# Reshaping a minibinder's interface with an IrrE N-terminal-like protein

The starting design is a helical minibinder of 86 residues, set against an IrrE N-terminal-like domain-containing protein from Burkholderiaceae.

Target sequence: MSDADNRPYVMRGNRVAHRSAIEIVQSAETFCRLFRVSRKTRRDIAKFIESLSTRSICIDLIEDHKWLWFTDAICSPETFTILVPESTYTKACNGDETAISTICHEIGHLVLAHKAVLHNEKSAKPLQGEDAEWQADAFADYLMARMGMTPSTQLTLDFRDEE

Starting binder: GRSREELEALFEDMFDRIVELFSEHQSRNPEMILRLLARFADSLLTGDDARRDIPELGDRFRRDNPDPSLDDVKALMDQFIDVVAR

Modelled complex:
Amino acid sequence: MSDADNRPYVMRGNRVAHRSAIEIVQSAETFCRLFRVSRKTRRDIAKFIESLSTRSICIDLIEDHKWLWFTDAICSPETFTILVPESTYTKACNGDETAISTICHEIGHLVLAHKAVLHNEKSAKPLQGEDAEWQADAFADYLMARMGMTPSTQLTLDFRDEE
Amino acid sequence: GRSREELEALFEDMFDRIVELFSEHQSRNPEMILRLLARFADSLLTGDDARRDIPELGDRFRRDNPDPSLDDVKALMDQFIDVVAR
Repeated sequence: MSDADNRPYVMRGNRVAHRSAIEIVQSAETFCRLFRVSRKTRRDIAKFIESLSTRSICIDLIEDHKWLWFTDAICSPETFTILVPESTYTKACNGDETAISTICHEIGHLVLAHKAVLHNEKSAKPLQGEDAEWQADAFADYLMARMGMTPSTQLTLDFRDEE
Repeated sequence: GRSREELEALFEDMFDRIVELFSEHQSRNPEMILRLLARFADSLLTGDDARRDIPELGDRFRRDNPDPSLDDVKALMDQFIDVVAR
């Protein structure tokens, strides 16, 4: 039987419990209310990052020479911590949108409680909504949009199309 | 591309660096180390066809090892190397 229209999704990260774009937006909206994320936040990113500790999200700065060249930040879920190289932190505090998005992406992993989900052989092919990296990107894009920065056009369009 | 011996050395070095980084931050979570090794393997790939093999190997590993040790994750490295070496 031909599956010509069933192109498999290429996973970028761990396969996790499925979340739709709307479910991610709901979680990101809750986060934004708790941390008062708004267009004003972009004026002082250092203050936003500092505020994360009020809800137990820790930021550990790592000397650049000790860092892992293939990634720009890492979360450690067991300690509820984001490990960030000093250069990424400095860029974010100076308003670099890529650096800010990187930190927001790792926040997404913690807030969405990403844990790999065991799938048996009967499971359907993996979907975009089961990709932890896609979910964290969608979370970060919502936060970036709330700060008036470059949002994901896919997430923004999906939300606005419902109107 | 790199020979298998070069890839083995590269992965061994990166595994040790990841373990050291997490031990300095009071964490030796095999799942996190697996995630980073998978991301590292993915960073070495140039084509999309092989990229799906990395998360599939991770899924199989989790099914076969519900409570993995660091040695279990290091053994999985050989399979990641196989994908990258193609």

The binder's first two helices meet the target's loop from W67 to T71 and the strand residues I62, I74 and L83. The turn between those helices reaches the target's E78, while the third helix approaches its N14, A116 and H119.

All structures and binding changes here are a computational model's predictions, not observations. Each candidate adds mutations to the current lead, initially the starting design, and is compared with it. Mutations always refer to the binder.

## The helices along the target's aromatic loop

The first candidate alters the binder by I18Q and M32F. I18, in helix 1, rests against the target's L68, and M32, in helix 2, grazes its C75 and S76. The predicted grip is greatly loosened, and the model cannot place the binder reliably. A polar amide may suit L68 poorly, or a rigid ring may crowd the strand.

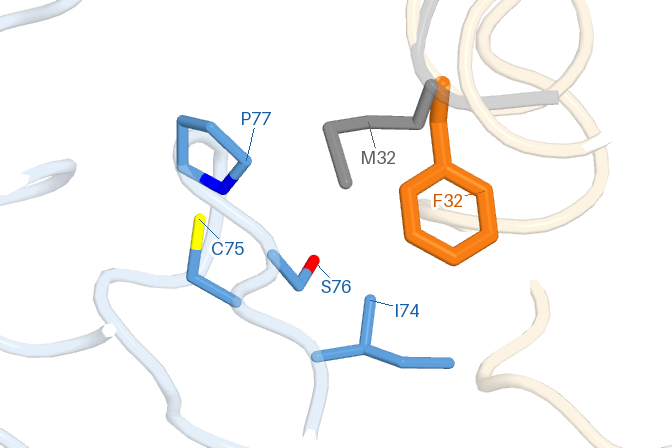
M32F, superimposed on the lead's pose near target I74, C75, S76 and P77, with the old side chain gray, the new one orange and target residues blue. Here and below, any dashes link polar atoms that lie close in one sampled model; only those that persist from model to model count as bonds in the text.

Next come R17W, F40Y and R62H, one in each of the first three helices. R17 hydrogen-bonds to the backbone of target W67, F40 lies against target W69 and F70, and R62 hydrogen-bonds to target N14 while touching A116. The predicted binding outcome is a large loss, with no dependable placement. Shorter-reaching rings may fail to reproduce the arginines' hydrogen bonds, and tyrosine adds a hydroxyl to a nonpolar contact.

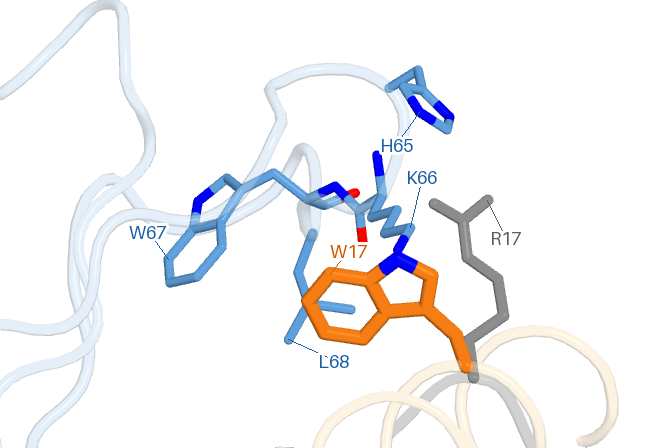
R17W, superimposed on the lead's pose beside target H65, K66, W67 and L68.

Another candidate combines L10E, N29D and R39Q. L10, in helix 1, has no lasting target contact, and N29, in the turn, hydrogen-bonds to target E78. R39, in helix 2, touches target F70, hydrogen-bonds to T71 and forms a salt bridge with E133. The combination is computed to be strongly unfavorable, leaving the binder's position uncertain. One plausible cause is repulsion between the new aspartate and E78, though no mutation is tested alone.

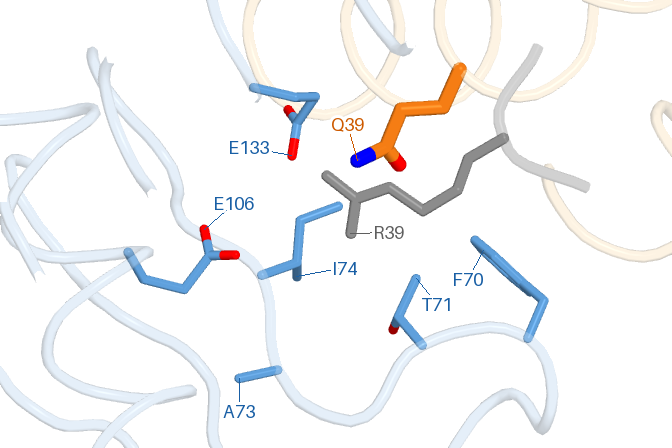
R39Q among target F70, T71, I74, E106 and E133.

M14R and R63Q follow. M14, in helix 1, nestles against target W69 and F70, and R63, in helix 3, hydrogen-bonds to the backbone of target H119. The model expects this pair to leave the binder holding far less tightly, and finds no convincing arrangement. Burying a charge against the aromatic rings could be costly, and glutamine may fall short of H119.

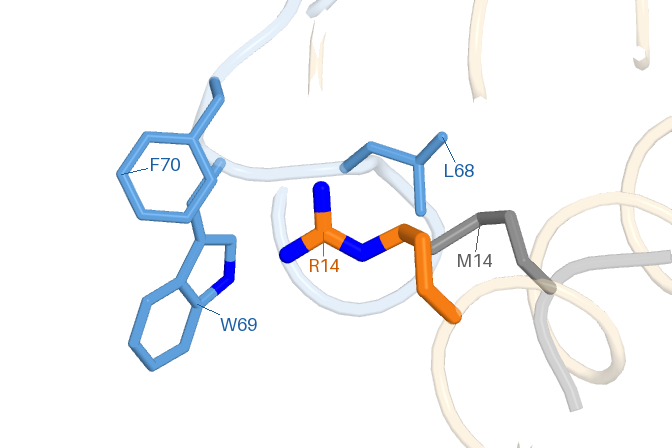
M14R beside target L68, W69 and F70.

The binder is now altered by R17W and R39V, replacing the arginine that bonds to target W67 and the one that engages F70, T71 and E133. Its predicted grip is much looser, and its placement is unresolved. Valine cannot hydrogen-bond through its side chain and is a poor helix former. Still, R17W appears in both this and an earlier losing candidate, so it is also suspect.

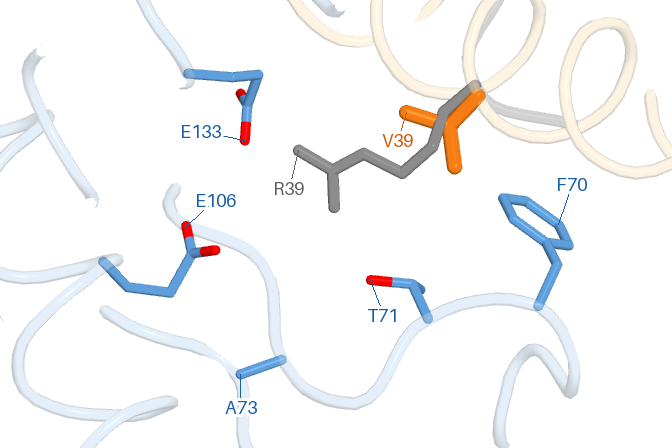
R39V, superimposed on the lead's pose near target F70, T71, E106 and E133.

## The turn and the target's strands

The next candidate pairs Q26V with R39Q. Q26, in the turn, only brushes target E78, while R39 has its contacts with target F70, T71 and E133. The predicted outcome is a large gain, and this becomes the current lead.

V26 settles against the target's S76, T81 and L83. Q39 stays against F70, although the hydrogen bond and salt bridge are absent from this model. A compact nonpolar side chain plausibly anchors the turn on the strands, but the mutations share the credit. Because R39Q also belongs to an earlier loss, that loss more likely reflects its companions.

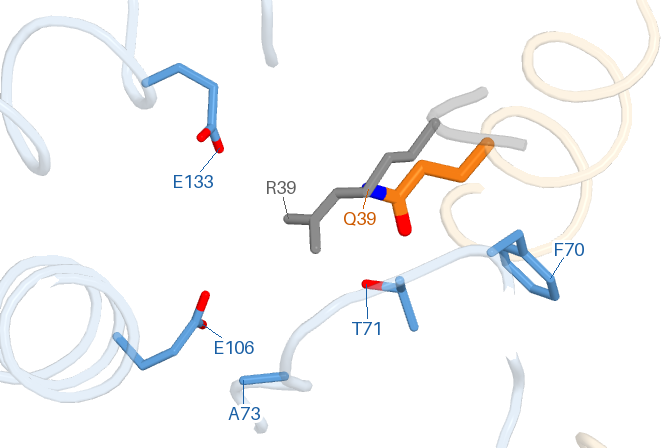
R39Q beside target F70, T71, A73, E106 and E133.

F22L and R35N are tried on this lead. F22, in helix 1, leans on target I74, and R35, in helix 2, on target N14. The pair is predicted to be favorable, and both mutations are carried forward.

L22 lightly touches the target's I74 and L83, and N35 hydrogen-bonds to its N14. The binder's I18 gains contact with target F70 and its M32 with target S76, while its L21 leaves target L83. The smaller side chains may let the helices seat more closely.

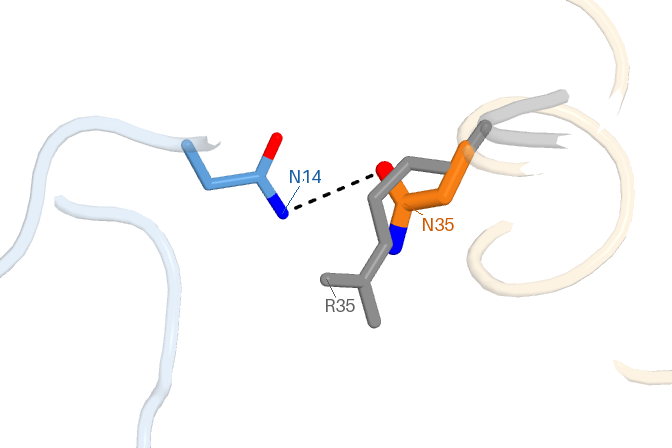
R35N beside target N14.

R17T and L36H come next. R17 bonds to the backbone of target W67, and L36, in helix 2, sits against target F70 and I74. The binder is expected to hold much less tightly, and no trustworthy complex emerges. Threonine is probably too short for arginine's bond, while histidine brings polarity into a hydrophobic patch.

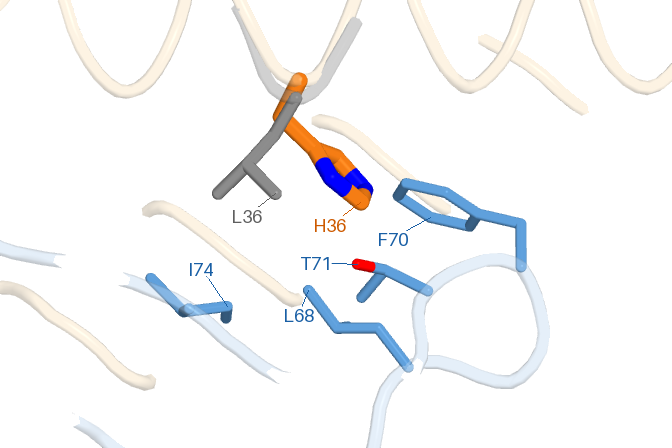
L36H, superimposed on the lead's pose among target L68, F70, T71 and I74.

The binder is then altered by M32L, S43A and L76V. In helix 2, M32 touches target S76 and S43 touches target W69, while the binder's L76, in helix 4, makes no persistent target contact. The predicted grip tightens, and this candidate becomes the current lead.

L32 reaches target I74 as well as S76. A43 stays against target W69, now joined by the binder's L44, and V76 remains without a steady contact. Branched leucine may fit the strand better, and alanine favors a helix and suits an aromatic neighbor, but their contributions cannot be separated.

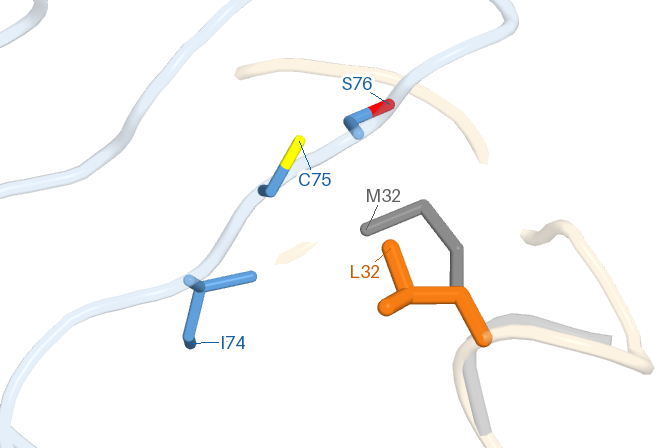
M32L against target I74, C75 and S76.

## The central patch and its polar edges

N35Y and Q39W introduce aromatic rings into helix 2. In the current lead, N35 only skims target N14, while Q39 touches target F70 and hydrogen-bonds to T71. The computed outcome is a heavy loss, with no clear docking position. The rings may be too bulky for this edge.

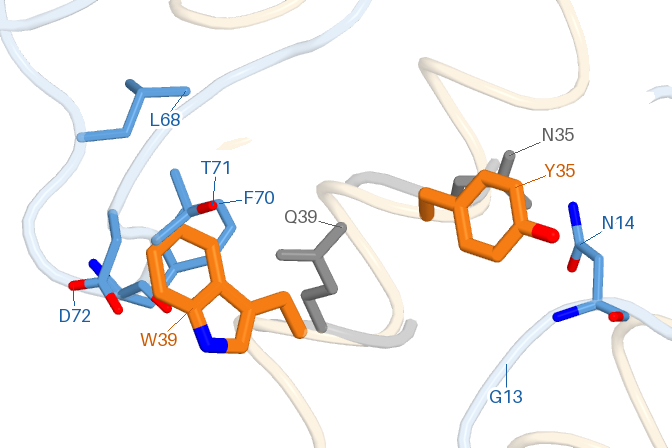
Q39W and N35Y, superimposed on the lead's pose near target N14, F70, T71 and D72.

Another candidate carries L36T, R52F and R62Q. L36 sits against target F70 and I74. In helix 3, R52 grazes target R7, and R62 engages target N14 and A116. The set is predicted to be highly unfavorable, and the binder's placement becomes doubtful. Threonine may underfill the hydrophobic patch, and glutamine lacks arginine's reach and charge.

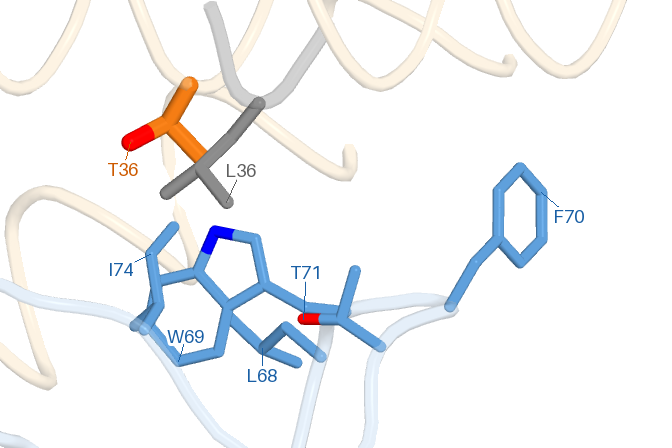
L36T among target L68, W69, F70, T71 and I74.

R17Q, L21F and R51K follow. R17 bonds to the backbone of target W67, L21 in helix 1 contacts target I62, W67 and L68, and R51 in helix 3 has no stable partner on the target. By prediction, the binder is left holding far less tightly.

Q17 loses the hydrogen bond and merely brushes target L68. F21 extends its contacts to target I74 and L83, the binder's V26 also reaches L83, and K51 stays unengaged. However, the binder's E24 loses a salt bridge with target K66, and its L44 leaves target W69. The added packing apparently fails to repay these losses.

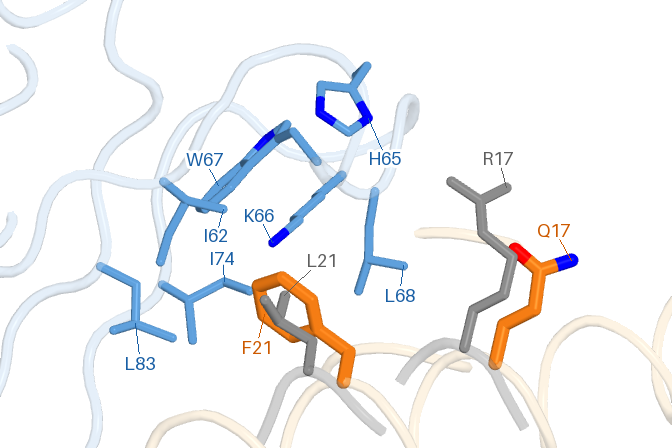
L21F and R17Q among target I62, K66, W67, L68, I74 and L83.

The binder is next altered by L32M and R62L. L32 touches target I74 and S76, and R62 engages target N14 and A116. The modelled grip loosens. M32 retains S76 but gives up I74, while L62 cannot hydrogen-bond to N14 and only glances off target V117. Either loss could explain the decline.

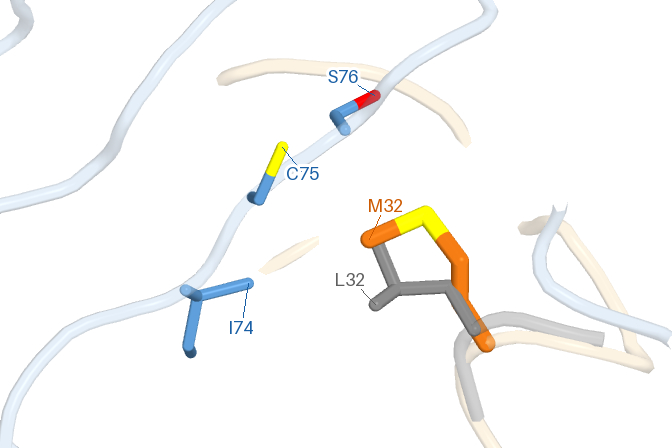
L32M beside target I74, C75 and S76.

Then come M14T and E31I. M14 now rests on target F70, and E31, in helix 2, lightly touches target N14 and A116. The predicted outcome is a wash, so the lead stands. T14 still meets F70, and I31 makes no lasting contact. The binder's I18 picks up target L68 and its L36 picks up target T71. Position 14 seems to tolerate a smaller, uncharged side chain.

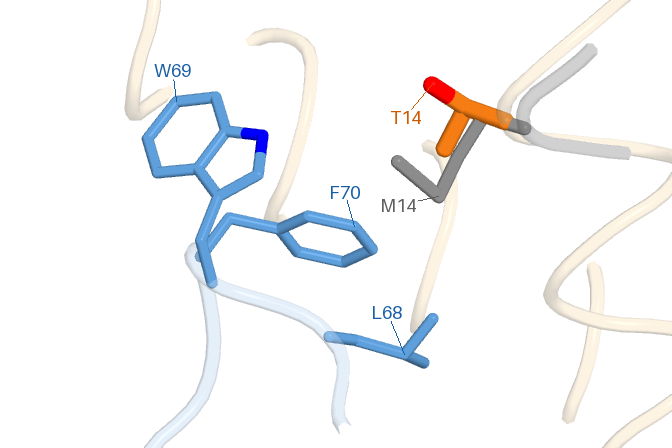
M14T beside target L68, W69 and F70.

S27N and L36F change the turn and helix 2. S27 hydrogen-bonds to target E78, and L36 sits against target F70 and I74. The pair is computed to be very unfavorable.

The binder shifts, with N27 just touching target T79 and F36 lying against target L68 and W69. The binder's I18 and L21 find new contacts on that loop, but its M14 leaves target F70, its R17 loses target W67 and its H25 leaves target L83. The larger ring may force the shift, or losing the E78 bond may allow it.

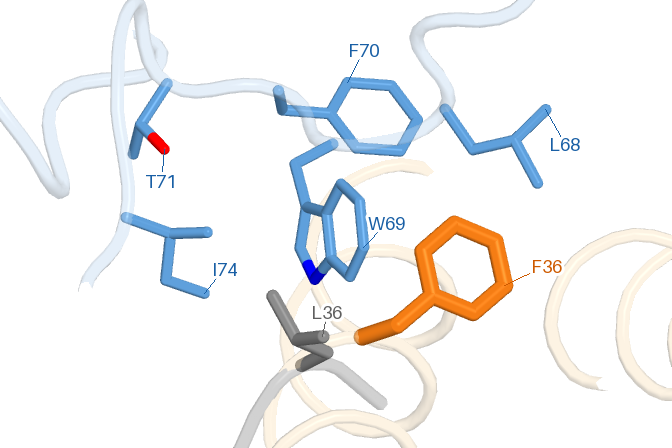
L36F among target L68, W69, F70, T71 and I74.

N35Q, Q39Y and F40M all fall in helix 2. N35 skims target N14, Q39 engages target F70 and T71, and F40 lies against target W69 and F70. The model expects much weaker binding and cannot settle on a placement. Tyrosine may crowd position 39, and methionine gives up F40's aromatic surface.

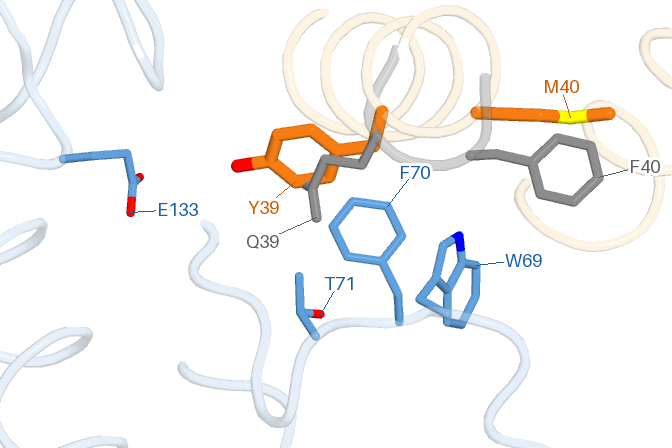
Q39Y and F40M beside target W69, F70, T71 and E133.

## The interface as a whole

The best design carries F22L, Q26V, M32L, R35N, R39Q, S43A and L76V. It is predicted to bind far better than the starting design, with a confidently modelled interface.

Its sequence: GRSREELEALFEDMFDRIVELLSEHVSRNPELILNLLAQFADALLTGDDARRDIPELGDRFRRDNPDPSLDDVKAVMDQFIDVVAR

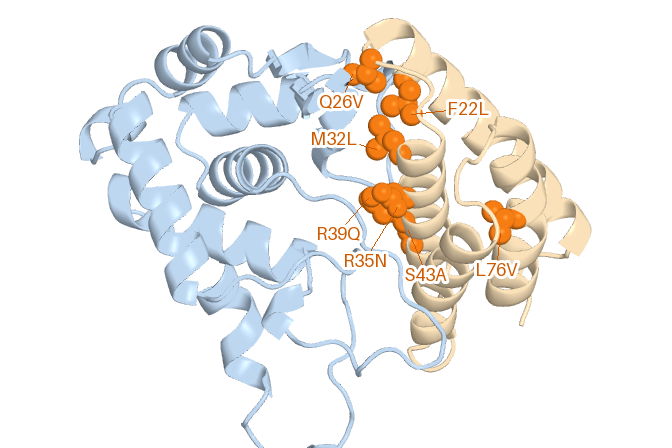
The final complex, with the target pale blue, the binder pale orange and side chains that differ from the start as orange spheres.

The predictions favor a closely fitted hydrophobic center. The binder's F40, A43 and L44 cover target W69, while its M14, L36 and F40 meet target F70. Leucines at 21, 32 and 36 link that loop to the target's strands at I62 and I74, and a compact valine at 26 sits on target S76, T79 and T81.

Around this center, the predictions favor polar side chains of suitable reach: R17 for the backbone of target W67, E24 for K66, S27 and N29 for E78, Q39 for T71, and R62 for N14. The starting salt bridge to target E133 appears dispensable.

Every candidate that replaces R17, L36, F40 or R62 fares worse, although always with other mutations present. With the same caveat, the predictions argue against a charge at binder position 14, an acid facing target E78, and large rings at binder positions 32, 35, 36 and 39. They favor a snug fit that preserves the surrounding hydrogen bonds over added bulk.